Researcher: The target is a response regulator from Gammaproteobacteria, possibly a single domain of it, and the binder is a helical minibinder of 82 residues.
Target sequence: MPRVLTIEDDAVTGQEIVAELNSHGLDVDWADNGREGLAKAIAGGYDLITLDRMLPEVDGLTIVTTLRNLKIATPILMISALSDVDERVRGLRAGGDDYLTKPFASDEMAARVEVLLRRKQCAHDADSPAGGRPGAGPHHP
Starting binder: SFEARFRRIMRRLYRDVAEAGLAREAIEETAQRFLDVYKVLEPEFMRIFEEVAAEMKRELPEVAEAVGREFRRRLREVLARQ

This is the structural model for those sequences.
């Protein structure tokens, strides 16, 4: 069962995200603040992160930048009320993998999550040899 | 766990600065990466940072000193703005 970390401080939005993703067979862990969210993302074990950019104590861009600077590659769907092109580009350049503006349709959010989960799986299966230890690569058919 | 994985990440970042030959940009980037974590995780970060820095002082003393100095300089700037 894929595990998703959802970082969202608004209780209504967070509950909506959790309910929708659970209905699609995803195991969602919900962090209602940036501090808990960053710590959980660093600890790892998630296949995808949904991240509200507008958190009360920290800009979600800071969380994305921090994770990427720590070489954590977990796919990130950014969710934000900031909808203009410049803000979307800024999110993607900071290391977000996709950007969804509020208000959003739950079906669209779930579809974007599914696409990112699929891309992660395809990247592992189809393409790059695992970066890492020389001479210790996994079996490849 | 968060702490174990974060310690491994921090140690790698110190070694990356050494591999870059202590380039000023590498020192500054690493200090900023630590500061970004501090801004979000304050108390947990400081204990872990101090412990890892002490460990790295044995292995990479010049890197540990340079990164630590730059981190503390940037931290003072952040605290002065609060």
């Amino acid at each position: 069962m894929p595990r998703v970390l959802t970082i969202e401080d608004d209780a209504v939005t967070g509950q909506e995200i959790v309910a929708e993703l659970n209905s699609h067979g995803l195991d969602v862990d919900w962090a209602d603040n940036g501090r808990e969210g960053l710590a959980k993302a660093i600890a790892g074990g998630y296949d995808l992160i949904t991240l509200d950019r507008m958190l009360p104590e920290v800009d979600g861009l800071t969380i994305v930048t921090t994770l990427r600077n720590l070489k954590i590659a977990t796919p990130i769907l950014m969710i934000s009320a900031l909808s203009d092109v410049d803000e979307r580009v800024r999110g993607l350049r900071a290391g977000g993998d996709d950007y969804l503006t509020k208000p959003f349709a739950s079906d669209e959010m779930a579809a974007r999550v599914e696409v990112l989960l699929r891309r992660k799986q395809c990247a592992h299966d189809a393409d790059s040899p695992a970066g890492g230890r020389p001479g210790a690569g996994p079996h490849h058919p | 766990s968060f702490e174990a994985r974060f310690r491994r990440i921090m140690r790698r970042l110190y070694r990356d600065v050494a591999e870059a030959g202590l380039a000023r940009e590498a020192i500054e980037e690493t200090a900023q990466r630590f500061l970004d974590v501090y801004k979000v995780l304050e108390p947990e970060f400081m204990r872990i940072f101090e412990e890892v820095a002490a460990e790295m002082k044995r292995e990479l003393p010049e890197v540990a000193e340079a990164v630590g100095r730059e981190f503390r300089r940037r931290l003072r700037e952040v605290l002065a703005r609060q």
Where does it sit?

Modeller: On a helical surface where the target's Leu38, Ile42 and Leu70 lie among polar residues, beside a loop carrying Lys71 and Ile72. The binder approaches mainly with its first two helices. All structures and binding effects here are presumably reasonable guesses from computation, not measurements.

Researcher: With the starting binder as the reference, what does Ile9Leu/Leu41Ser do to binding strength?

Modeller: Predicted strength falls sharply. Ile9, in the first helix, lies against the target's Leu70 and Ile72; Leu41, in the second, meets its Arg35 and Leu38. The variant has no reliable placement. Reshaping one hydrophobic contact and making another polar may both contribute.

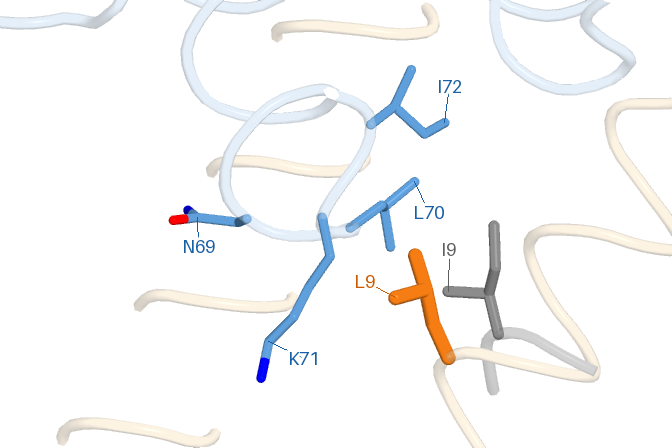
Ile9Leu, overlaid on the earlier pose near the target's Leu70 and Ile72, with the old side chain gray, the new orange and target residues blue. In every panel, a dashed line is a polar contact in that particular model; the text counts only contacts that most of the models share.

Researcher: Is the binder improved by Ile9Gln/Arg33Leu?

Modeller: It appears not; predicted binding worsens. Gln9 only grazes the target's Leu70 and leaves Ile72. In the second helix, Leu33 keeps arginine's contact with the target's Asn69 and adds Thr66 and Leu70. That may not repay the hydrophobic contact lost at position 9, though neither change is isolated.

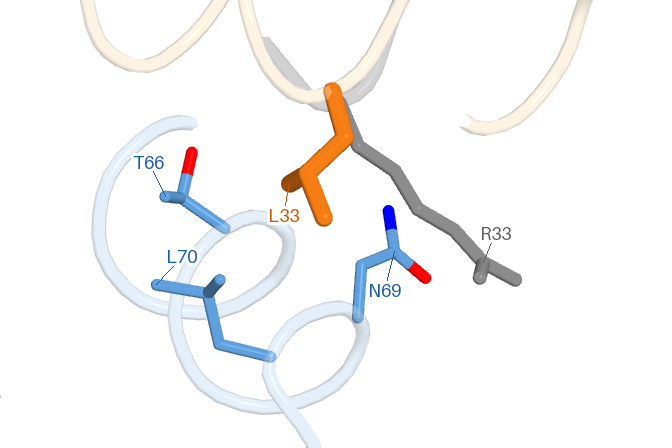
Arg33Leu with the target's Thr66, Asn69 and Leu70.

Researcher: Would the Ile9Arg variant lose grip on the target?

Modeller: Yes, its modelled grip loosens greatly. Isoleucine's contacts with the target's Leu70 and Ile72 give way to no dependable arrangement. In this binder, a charge seems hard to accommodate there.

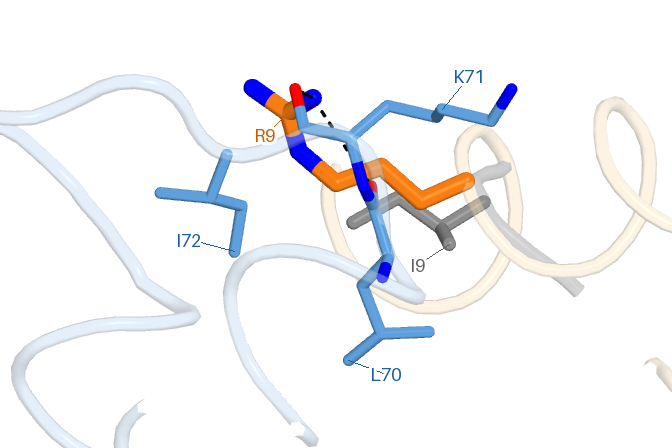
Ile9Arg with the target's Leu70, Lys71 and Ile72.

Researcher: If we introduce Phe6Gly, should we expect improvement?

Modeller: No, expect a decline. The first-helix ring spans the target's Ile42 and Leu70, and without it the placement is uncertain. Glycine offers no side chain to cover them and may also weaken the helix.

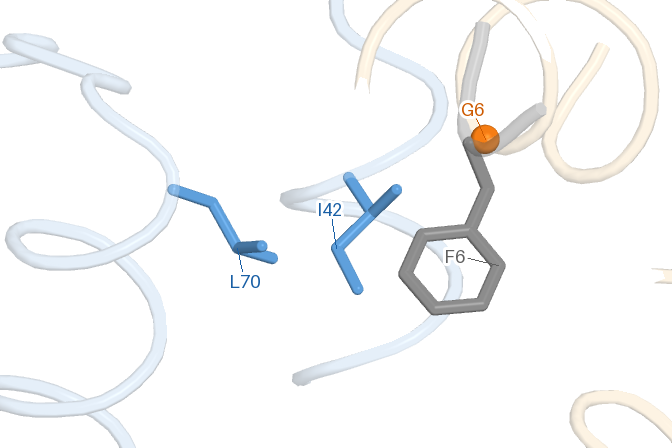
Phe6Gly with the target's Ile42 and Leu70.

Researcher: How does Arg33Phe/Glu44Asp rank against the reference?

Modeller: Far below it in predicted binding. Arg33 rests against the target's Asn69, while third-helix Glu44 brushes its Arg35. The variant finds no convincing position. A rigid ring beside a polar residue, or an acid with shorter reach, could be responsible.

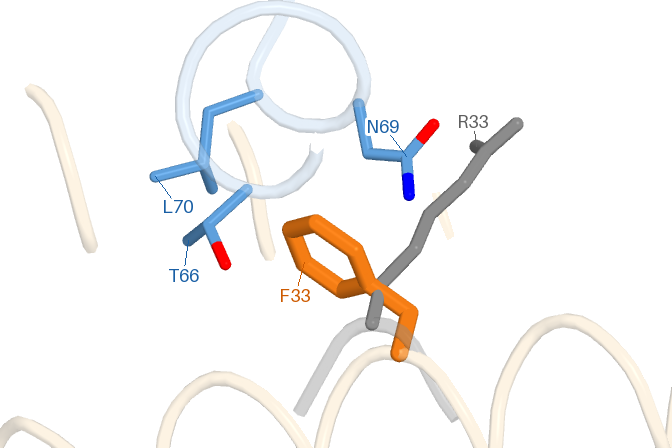
Arg33Phe with the target's Thr66, Asn69 and Leu70.

Researcher: Does Val40Asn give the target a stronger partner?

Modeller: No, a weaker one is predicted. Second-helix Val40 touches the target's Leu38; asparagine instead meets Thr62 and hydrogen-bonds to Thr66. The binder's Leu41 also loses Leu38. New polar contacts apparently fail to compensate for uncovering that leucine.

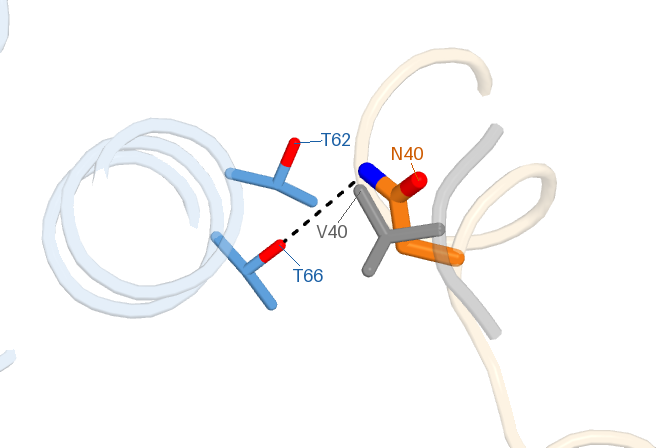
Val40Asn, with the old binder overlaid on the new pose, beside the target's Thr62 and Thr66.

Researcher: What is the impact of Arg5Ala?

Modeller: Predicted binding strengthens, and this becomes the reference. First-helix Arg5 hydrogen-bonds to the backbone of the target's Ile42; alanine gives that up and nestles against Ala43. A small, helix-favoring residue probably lets the surfaces fit more closely.

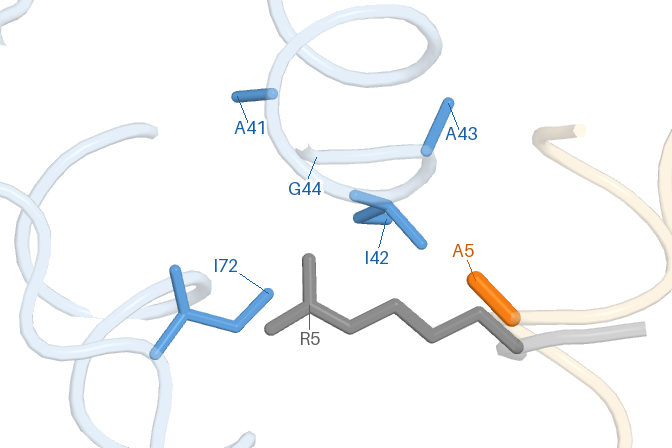
Arg5Ala with the target's Ile42, Ala43 and neighbors.

Researcher: Is this new reference improved by Ile9Arg?

Modeller: It appears not; predicted binding is about the same. Arginine now keeps isoleucine's contacts with the target's Leu70 and Ile72, presumably through its hydrocarbon stem. The binder's Leu13 and Arg33 reach the target's Lys71, while its Val40 and Leu41 lose Leu38. Removing Arg5, one helical turn away, may have relieved crowding or repulsion.

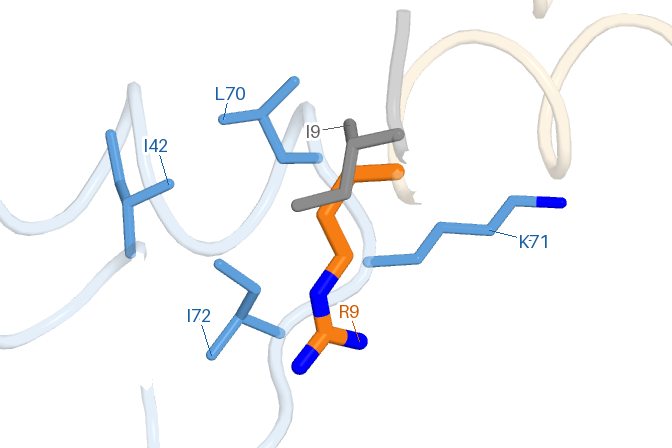
Ile9Arg with the target's Ile42, Leu70, Lys71 and Ile72.

Researcher: Would Ala5Leu cost the binder its grip?

Modeller: Yes, the predicted grip loosens severely. Alanine's contact with the target's Ala43 gives way to an unsettled placement. Branched leucine is probably too bulky here, whereas flexible arginine could bend aside.

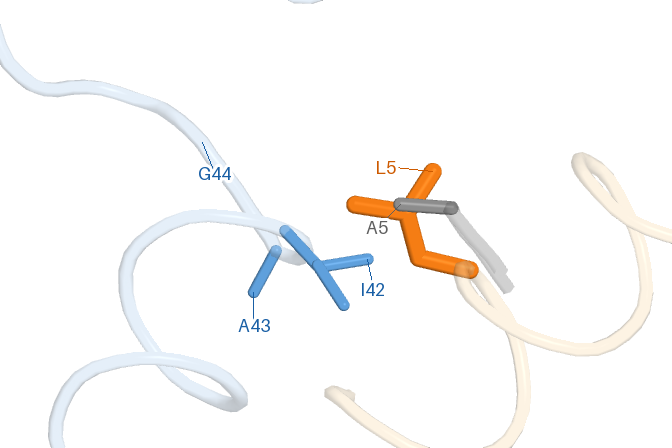
Ala5Leu with the target's Ile42, Ala43 and Gly44.

Researcher: Should we expect improvement from Leu41Pro?

Modeller: No, expect a steep decline. Leucine meets the target's Arg35 and Leu38, and with proline no reliable complex emerges. Proline has less reach and lacks a backbone amide hydrogen, so it may also distort the second helix.

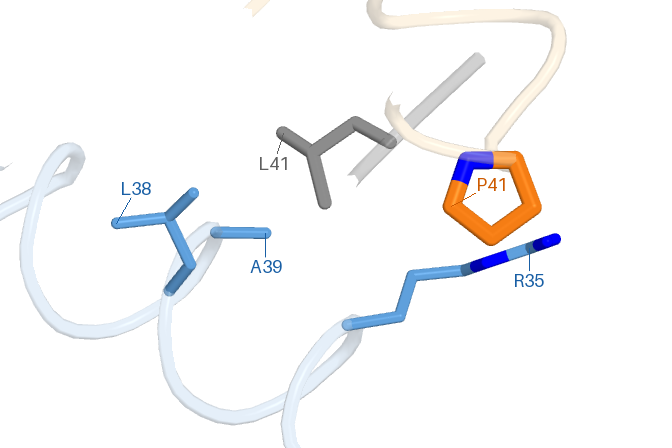
Leu41Pro, overlaid on the earlier pose, with the target's Arg35, Leu38 and Ala39.

Researcher: Where does Ile9Arg/Val40Ala rank?

Modeller: Above the reference in predicted binding, so both changes carry forward. Arg9 retains the target's Leu70 and Ile72 and hydrogen-bonds to the backbone of Lys71. Ala40 leaves the target's Leu38 and skims Thr62 and Thr66, while the binder's Leu41 loses its contacts. Since Ile9Arg alone is neutral on this reference, shrinking position 40 seems to help alongside it, perhaps by letting the binder shift.

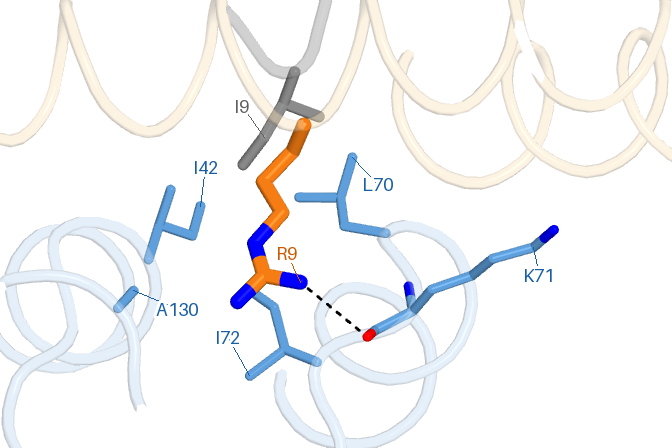
Ile9Arg with the target's Ile42, Leu70, Lys71 and Ile72.

Researcher: Does Asp36Val make a stronger partner?

Modeller: Yes, a stronger one is predicted, and it becomes the reference. Second-helix Asp36 hardly reaches the target's Asn69; valine sits against both Thr65 and Asn69. The binder's Ala40 settles onto Thr66 and its Leu41 regains Leu38, although its Phe6 loses Ile42 and its Glu42 loses a salt bridge to Arg35. Valine plausibly suits threonine's methyl group and avoids burying a charge.

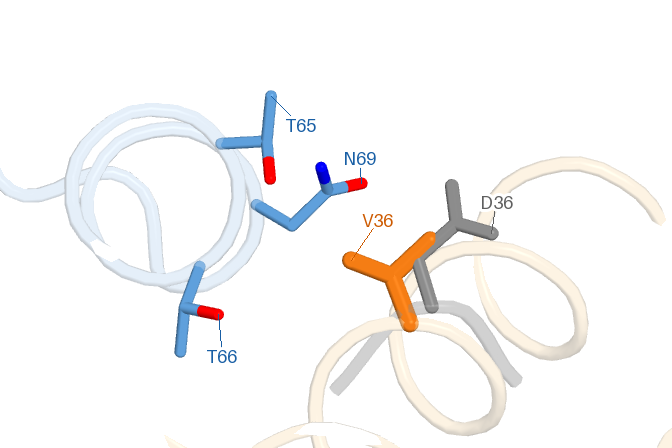
Asp36Val with the target's Thr65, Thr66 and Asn69.

Researcher: What does Phe6Ala/Leu41Phe do to binding?

Modeller: Predicted strength decreases. Position 6 loses the target's Leu70 and only grazes Ile42. Position 41 loses Leu38 and finds no lasting partner. The binder's Phe45 moves onto the target's Ile42 and Leu70, apparently without replacing what these two changes remove.

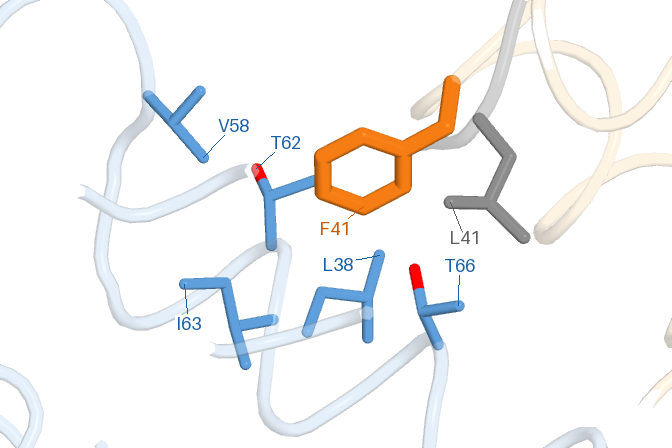
Leu41Phe, with the old binder overlaid on the new pose, near the target's Leu38, Thr62 and Thr66.

Researcher: Is the binder improved by Met10Leu?

Modeller: It appears not; the prediction is essentially unchanged. First-helix Met10 has no consistent target contact, and leucine just brushes the target's Leu70. The binder's Phe6 regains Ile42, but its Val37 loses Thr66 and its Leu41 loses Leu38, which may balance out. Methionine stays.

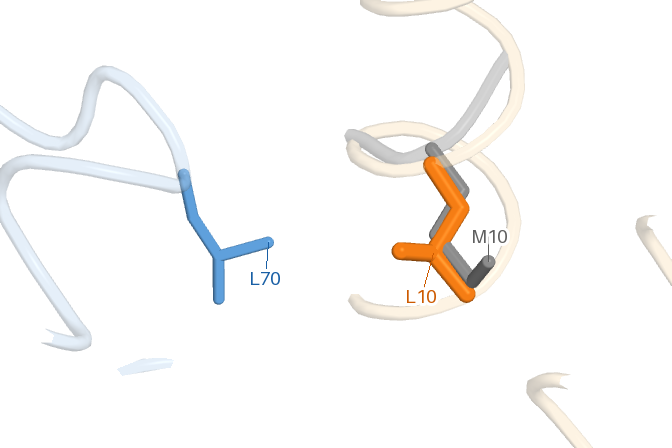
Met10Leu with the target's Leu70.

Researcher: Would Leu41Phe alone lose grip?

Modeller: Yes, its predicted grip loosens. The ring meets the target's Ile42 instead of Leu38, despite a restored salt bridge from the binder's Glu42 to the target's Arg35. Shape seems to matter here as well as hydrophobicity.

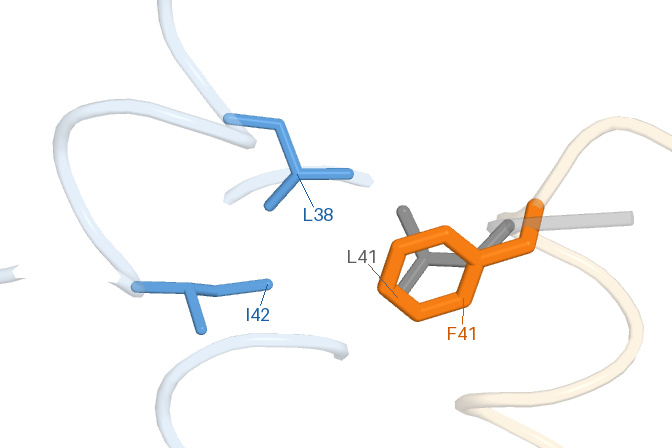
Leu41Phe with the target's Leu38 and Ile42.

Researcher: Should we expect improvement from Arg9His/Leu41Arg?

Modeller: No, expect a large decline. Arg9's contacts with the target's Leu70, Lys71 and Ile72, and Leu41's with its Leu38, give way to no trustworthy placement. Histidine lacks arginine's reach, and Arg41 would bring positive charge near the target's Arg35; either could matter.

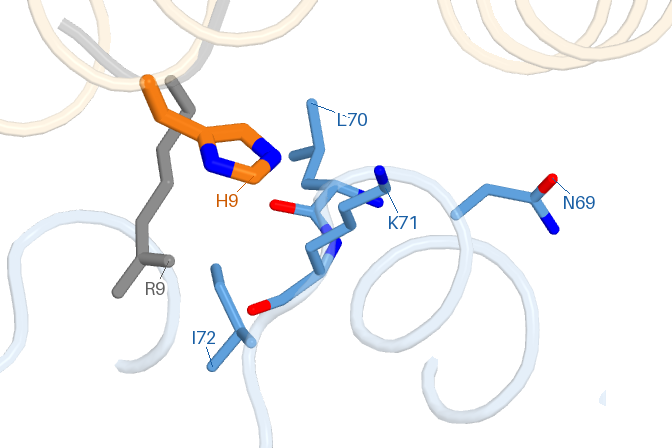
Arg9His, overlaid on the earlier pose, with the target's Asn69, Leu70, Lys71 and Ile72.

Researcher: Which design is best overall?

Modeller: Arg5Ala/Ile9Arg/Asp36Val/Val40Ala, which has a confidently modelled interface and is predicted to bind far better than the start.
Final binder: SFEAAFRRRMRRLYRDVAEAGLAREAIEETAQRFLVVYKALEPEFMRIFEEVAAEMKRELPEVAEAVGREFRRRLREVLARQ

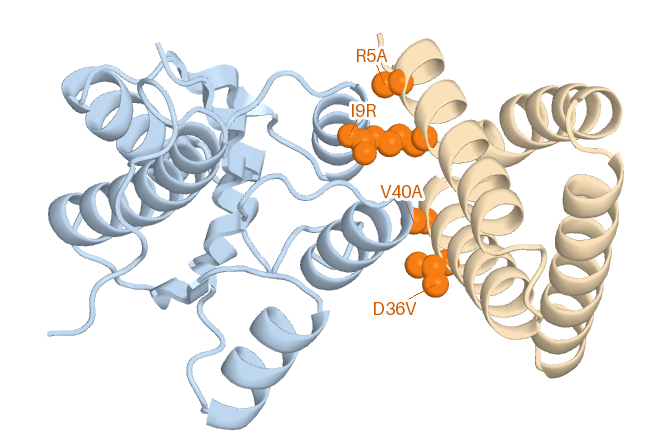
The final complex, with the target pale blue, the binder pale orange and changed side chains as orange spheres.

Researcher: What does this target want from a binder?

Modeller: The predictions favor hydrophobic cover: binder Phe2 on the target's Ala39 and Ile42, Phe6 and Val37 on its Leu70, and Leu41 on its Leu38. They favor compact side chains at close approaches, with Ala5 facing the target's Ala43, Val36 its Thr65, and Ala40 its Thr66.

Given alanine at 5 and 40, position 9 suits arginine, which covers the target's Leu70 and Ile72 and bonds to the Lys71 backbone. Around the edge, binder Arg33 hydrogen-bonds to the target's backbone at Arg68 and Asn69, while Asp16 and Glu44 pair with its Lys71 and Arg35, though no variant isolates those contributions.

The predictions disfavor bulk at position 5, arginines at both 5 and 9, removing the ring at 6, asparagine at 40, and proline or phenylalanine at 41.